# A nanobody against a Pseudonocardia PASTA domain-containing protein

A cysteine ends the chain of our target, a PASTA domain-containing protein from an unclassified Pseudonocardia. It shares the binding site with polar strands and loops rich in small residues.

Target sequence: MAEPTPIAAAPVATSWTMPNLVGTGLQDAQDAIQTLTSYGIAITKSHDATGAGRRQILDRDWKVCDQNVSPGATITSGTLIDFGAAKLSESC

Starting nanobody: QVQLQESGGGLVQAGGSLRLSCAASGNIFRIYRMGWYRQAPGKEREFVASINSGGRTYYADSVKGRFTISRDNAKNTVYLQMNSLKPEDTAVYYCAVKAYLRGAGYLYLEYWGQGTQVTVSS

Predicted structure:
């Protein structure tokens, strides 16, 4: 009798294309990366785009002014994504 | 890979003006932000002003209205025009640059100058 050859599991995506998230809310930007990557990238970092060193404690109070990974670039689960953020009342 | 050279510090009377310069050189791909910070003896370094790649400026409340940051993109140089100087402005002033050397996957790199002394006498 012939045993069936095990079918290898379908490969999951291991790379993705970085979206343009400048101008979105900081919470929405993190959510977009998590959704895009099916939590392959579960955590994104942020910093105060002005350089004043303020912490982004409540992401909904902040918006994305810049991103370290250019739109269209390839990202993987090992890519560190870091958003520069400013308060909603500030200009980028 | 980025070298920063500050200049323009010195001794000035209260009410006077100084202009600081910081020239960035080296293998720069993209500068996201240039800024000025200061540290008085016995105090923590504090933010003074910054300017981003789009020309937007930000100021600490203590200097707003008296200091103006600007940049010359052709020379990768940032300036800090300091007017109406007070003894409280006495500090070592540091230039800092956040720059991006490669596109995908790289963190911003932050570079610091060695500082220039500003002393404001009463």

None of these binders has been made or assayed, so every structure and outcome is a prediction. Numbering is sequential along each chain, not by an antibody scheme.

At the start, binder R33, Y37, F47 and S50 hold the target's A49–A52 loop, while binder R56 and Y58 meet its terminal S91 and C92. Binder Y32 rests on target D66, and CDR3 gathers around target N68. Each candidate modifies the incumbent, the best design so far. Swapped positions belong to the binder, and the residues they touch to the target.

1. We begin with Y to F at position 32 in CDR1 and R to I at position 56 in CDR2. The tyrosine leans on D66, and the arginine lies against S91 and C92, hydrogen-bonding to the C92 backbone. The candidate scores above the start and becomes the incumbent. F32 stays on D66 and I56 only grazes C92. The gain may come from binder K98, which now bonds to H47 and pairs with D66, and binder Y106, which reaches A73.

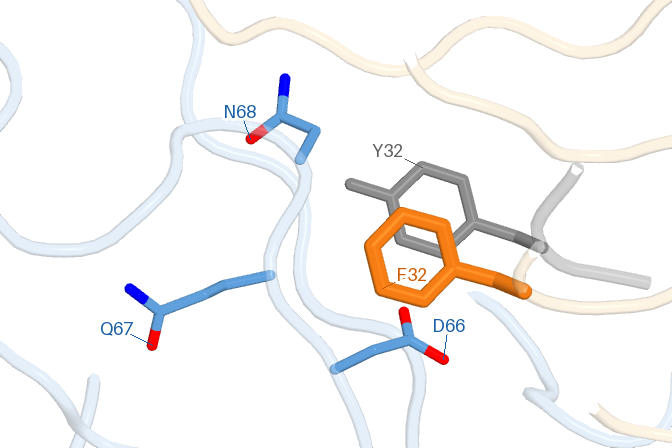
Y to F at position 32 near target D66, Q67 and N68, with the old side chain gray, the new one orange and target residues blue. In every panel, a dashed line is a polar contact in that particular model; the text follows the consensus of the predictions, so the two can differ.

2. In CDR3 we have Y to R at position 100 and L to D at position 107. The tyrosine contacts Q67, N68 and S70, and the leucine touches V69. Predicted binding is tighter, so both swaps carry forward. R100 bonds to the N68 backbone and D107 has no lasting partner, which leaves the improvement unexplained.

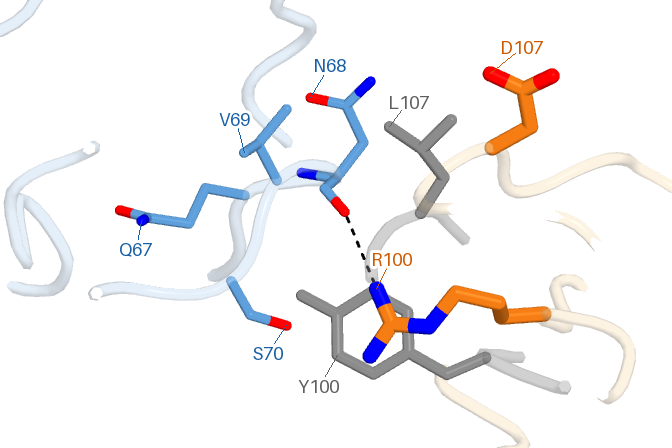
Y to R at position 100 and L to D at position 107, beside target Q67 through S70.

3. This candidate combines I to S at position 56, K to R at position 98 and Y to P at position 106. In the incumbent, I56 covers S91 and C92, K98 engages H47 and D66, and Y106 lies across V69, A73 and T79. It scores far below the incumbent. S56 bonds to the C92 backbone, R98 holds H47 without a salt bridge, and P106 retains only V69. Reduced packing and the lost charge pair may both contribute.

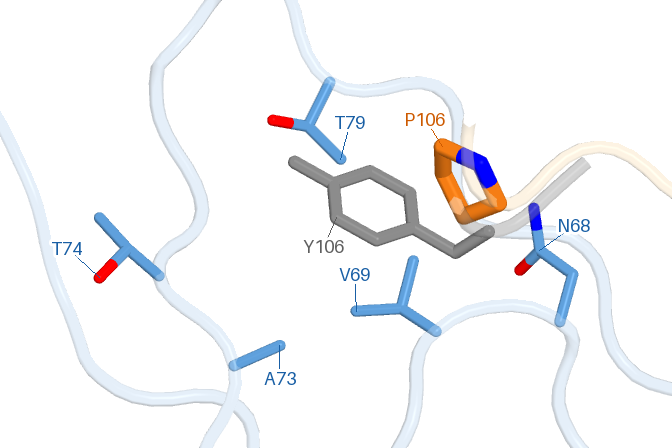
Y to P at position 106, near target V69, A73 and T79.

4. Next come F to K at position 32, K to R at position 98 and R to L at position 100. F32 rests on D66, K98 engages H47 and D66, and R100 bonds to the N68 backbone. The model finds this candidate more likely to bind, and it takes over as incumbent. K32 forms a salt bridge with D66 and bonds to the Q67 backbone, while R98 holds H47 and pairs with D82. L100 has no stable contact, and binder Y108 leaves H47 and D66. Giving each aspartate its own positive partner plausibly outweighs those losses.

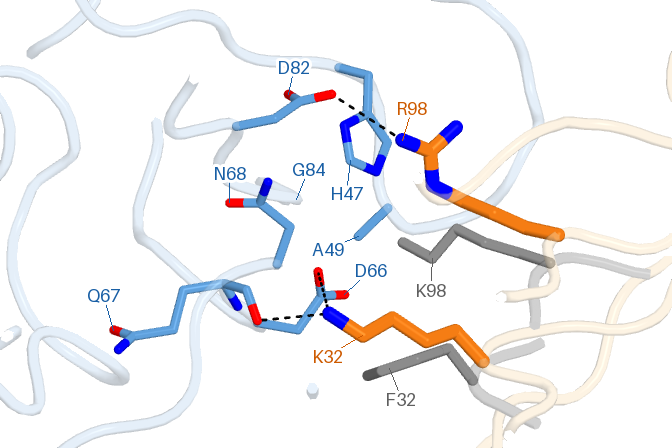
K to R at position 98 and F to K at position 32, with target H47, D66 and D82.

5. K to F at position 32 and R to K at position 98 replace the partners of D66 and D82. The result is far inferior by the score. F32 and K98 merely rest against D66 and H47, although binder Y108 regains its contacts there. Only L100 separates this sequence from the previous incumbent, so the gain in candidate 4 appears to depend on the swaps at 32 and 98.

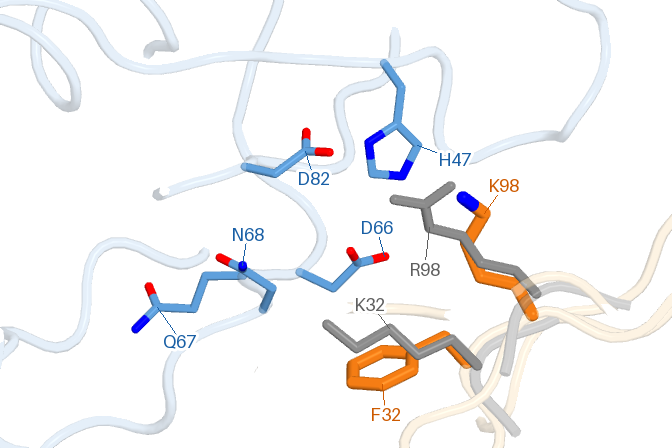
K to F at position 32 and R to K at position 98, with target H47, D66 and D82.

6. Here R to K at position 98 accompanies Y to P at position 106. The arginine holds H47 and D82; the tyrosine covers N68, V69 and A73 and bonds to N68 through its own backbone. The candidate is predicted to bind more weakly. K98 just brushes H47, P106 disengages, and binder K32 and Y108 also shed contacts, suggesting that the disturbance spreads.

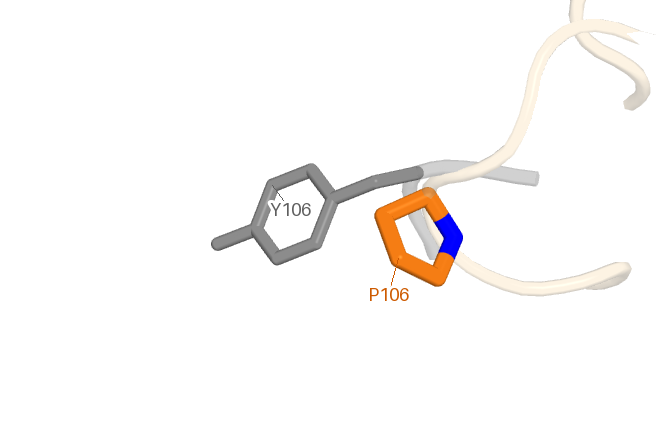
Y to P at position 106, with the old binder superposed on the new pose.

7. L to H at position 100 changes a residue with no regular partner, and Y to P at position 106 changes the ring over N68, V69 and A73. This pair scores far below the incumbent. H100 remains free, P106 scarcely reaches N68, and binder Y108 leaves it. Proline, lacking both an aromatic ring and a backbone NH, may support this loop poorly.

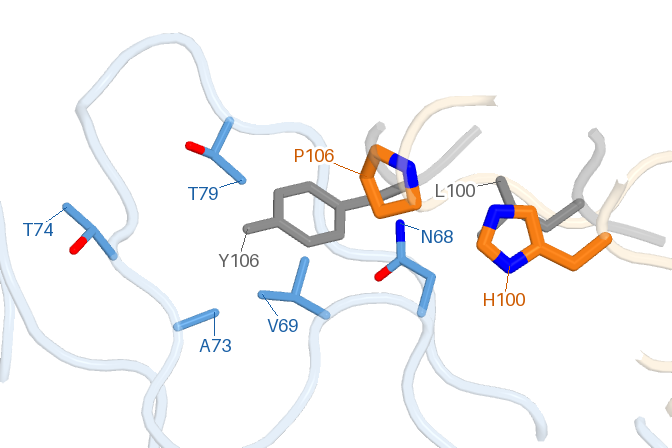
Y to P at position 106 and L to H at position 100, near target N68, V69 and A73.

8. The swaps are R to M at position 33 and S to I at position 50. The old side chains bond to the backbone of target A49 and T50, respectively. Binding is far less likely, by the model, which cannot place the nanobody reliably. Neither replacement side chain can donate a hydrogen bond, a probable handicap against exposed backbone.

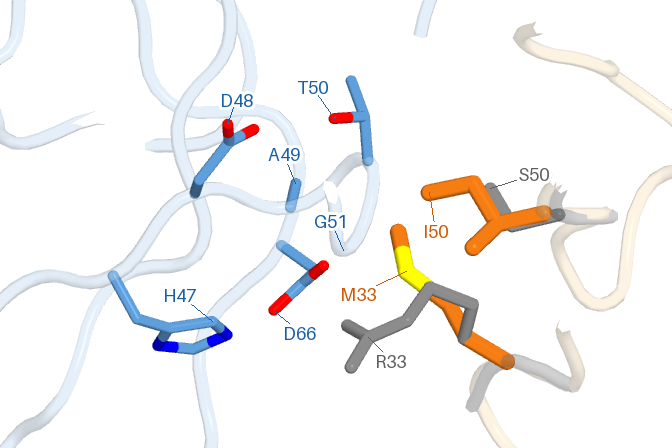
R to M at position 33 and S to I at position 50, overlaid on the earlier pose near target A49 through G51.

9. Y to E at position 58 comes with Y to D at position 106. The first ring touches T50 and bonds to the S91 backbone, and the second spans N68, V69 and A73. The candidate is far inferior by the score, and no dependable pose emerges. Carboxylates probably substitute badly for rings at an already acidic site.

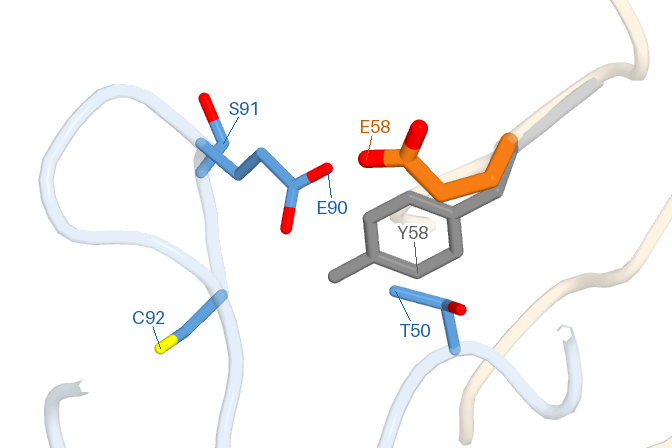
Y to E at position 58, overlaid on the earlier pose near target T50, E90 and S91.

10. Now take I to L at position 56, which sits against S91 and C92, and Y to K at position 108, which sits against N68. Predicted binding is much weaker. L56 preserves both contacts, but K108 finds no partner and binder Y106 slips off A73. That points tentatively to the missing ring.

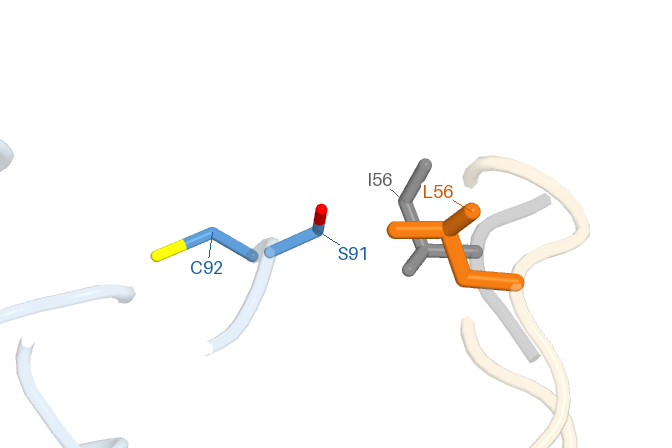
I to L at position 56, beside target S91 and C92.

11. This candidate carries F to D at position 29, K to F at position 32 and Y to P at position 106. F29 has no settled contact, K32 holds D66 and Q67, and Y106 covers N68, V69 and A73. It scores below the incumbent. D29 stays free and P106 keeps V69 and the N68 bond, but F32 cannot neutralize D66 and binder R98 loses D82. New contacts from binder Y108 apparently cannot replace the salt bridges.

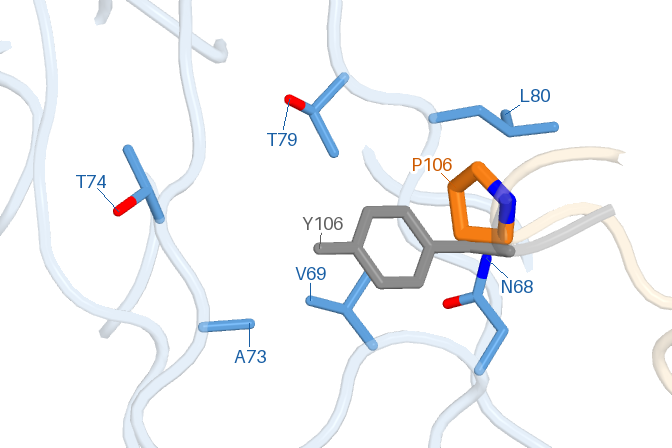
Y to P at position 106, near target N68, V69 and A73.

12. R to L at position 98 and Y to L at position 106 put leucines where the binder meets H47 and D82, and N68, V69 and A73. The model rates this far less likely to bind. L98 disengages and L106 only skims N68. Leucine seems to supply neither the polar reach nor the broad face these spots favor.

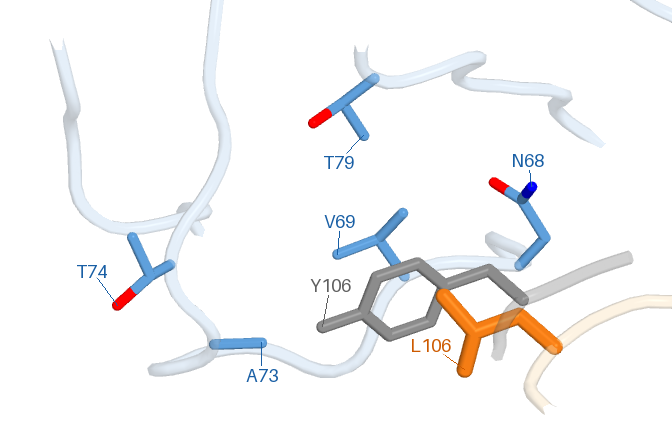
Y to L at position 106, near target N68, V69 and A73.

13. R to K at position 33 joins Y to N at position 106. The arginine lies along A49 through G51, and the tyrosine over N68, V69 and A73. The candidate falls far below the incumbent in score. With no trustworthy pose, we can only suspect that lysine misses arginine's bonding geometry, or that asparagine is too small.

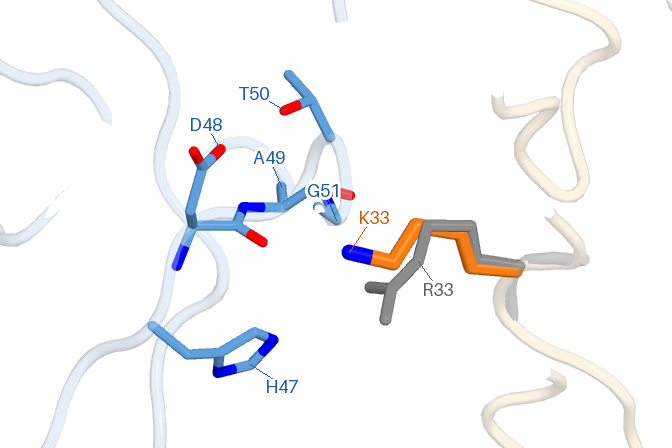
R to K at position 33, overlaid on the earlier pose near target H47 through G51.

14. K to Y at position 32 and R to K at position 98 alter the residues paired with D66 and D82. Much weaker binding is predicted. Y32 and K98 simply lean on D66 and H47. Binder R30 gains a bond to S70 and binder Y108 one to D66, but the salt bridges presumably matter more.

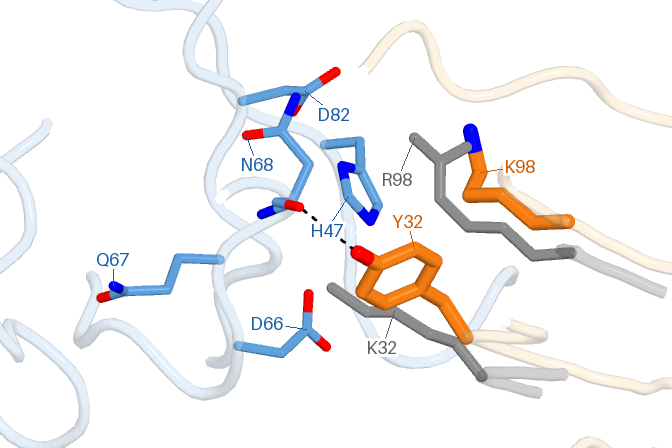
K to Y at position 32 and R to K at position 98, with target H47, D66 and D82.

15. In CDR2 we have N to K at position 52, which grazes C92, and I to S at position 56, which covers S91 and C92. The candidate is inferior by the score. Yet K52 pairs with D66 and touches C92, and S56 bonds to the C92 backbone, so the contacts offer no clear explanation.

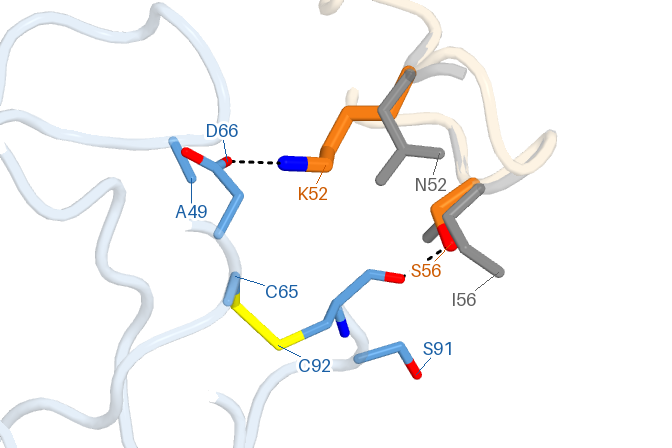
N to K at position 52 and I to S at position 56, near target D66, S91 and C92.

16. CDR3 receives R to K at position 98, L to H at position 100 and Y to P at position 106. R98 holds H47 and D82, L100 is free, and Y106 covers N68, V69 and A73. By the model, binding becomes less likely. K98 bonds only to H47, and neither H100 nor P106 settles on the target, suggesting a loosened loop.

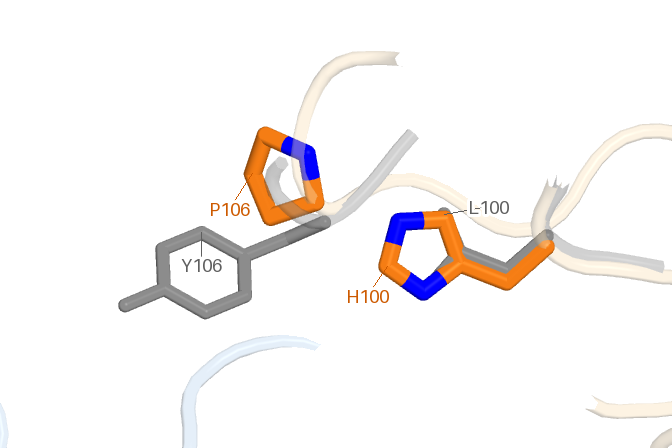
Y to P at position 106 and L to H at position 100, with the old binder superposed on the new pose.

17. K to Y at position 32 and I to R at position 56 restore starting residues where lysine holds D66 and Q67 and isoleucine covers S91 and C92. This scores far below the incumbent. R56 keeps the packing and adds a bond to the C92 backbone, while Y32 makes no lasting contact. Losing the D66 salt bridge is the likelier cause.

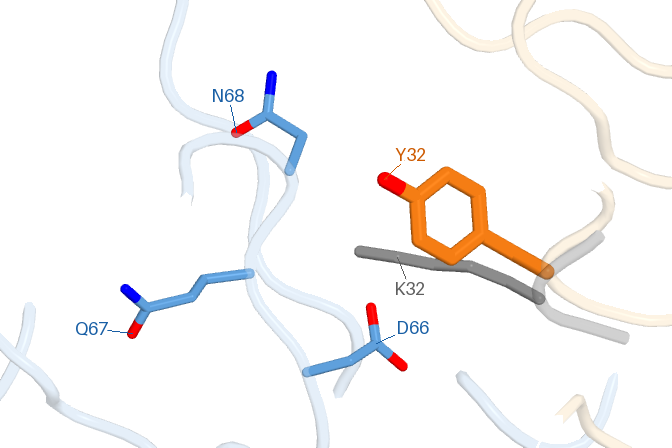
K to Y at position 32, near target D66, Q67 and N68.

18. F to Y at position 29, which has no fixed partner, is paired with Y to P at position 106, over N68, V69 and A73. The candidate is predicted to bind far more weakly. Neither new residue engages, and binder K32, R98 and Y108 each lose a contact, perhaps because Y106 helps seat them.

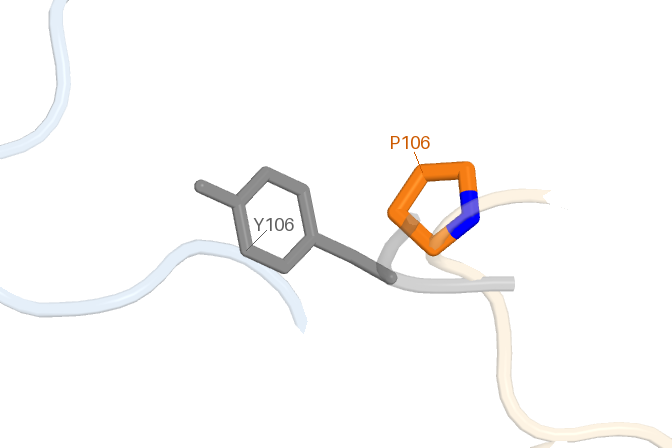
Y to P at position 106, with the old binder laid over the new pose.

Candidate 4 is the best overall, scoring far above the start with a confidently predicted interface. It differs from the start by K32, I56, R98, L100 and D107.

Final nanobody: QVQLQESGGGLVQAGGSLRLSCAASGNIFRIKRMGWYRQAPGKEREFVASINSGGITYYADSVKGRFTISRDNAKNTVYLQMNSLKPEDTAVYYCAVRALLRGAGYDYLEYWGQGTQVTVSS

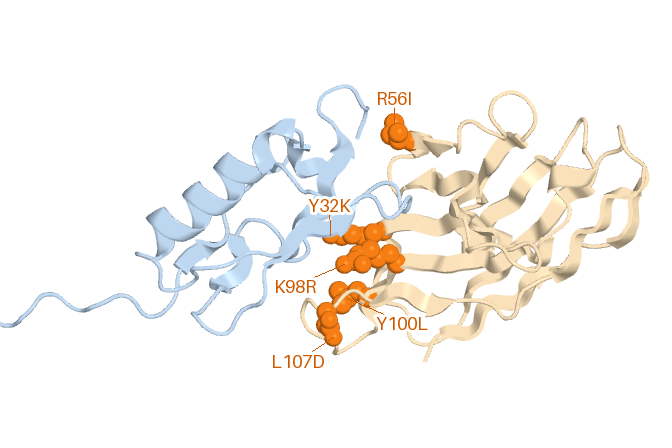
The final complex, with the target pale blue, the binder pale orange and the changed side chains as orange spheres.

The predictions favor a positive partner for each of two target aspartates: binder K32 for D66, and binder R98 for D82 and the nearby H47. They also favor aromatic rings at binder 106 and 108, around target N68. The target's A49–A52 loop suits hydrogen-bonding side chains, supplied by binder R33, Y37 and S50 with F47 packed alongside, while binder I56 and Y58 cover the chain's end. Binder 29, 100 and 107 make no steady contact in this complex.

Because the swaps come in groups, individual credit remains uncertain. Still, the predictions argue against removing either salt bridge, trading the tyrosines at 58, 106 or 108 for non-aromatic residues, or placing hydrophobic side chains at 33 and 50 against the target's exposed backbone.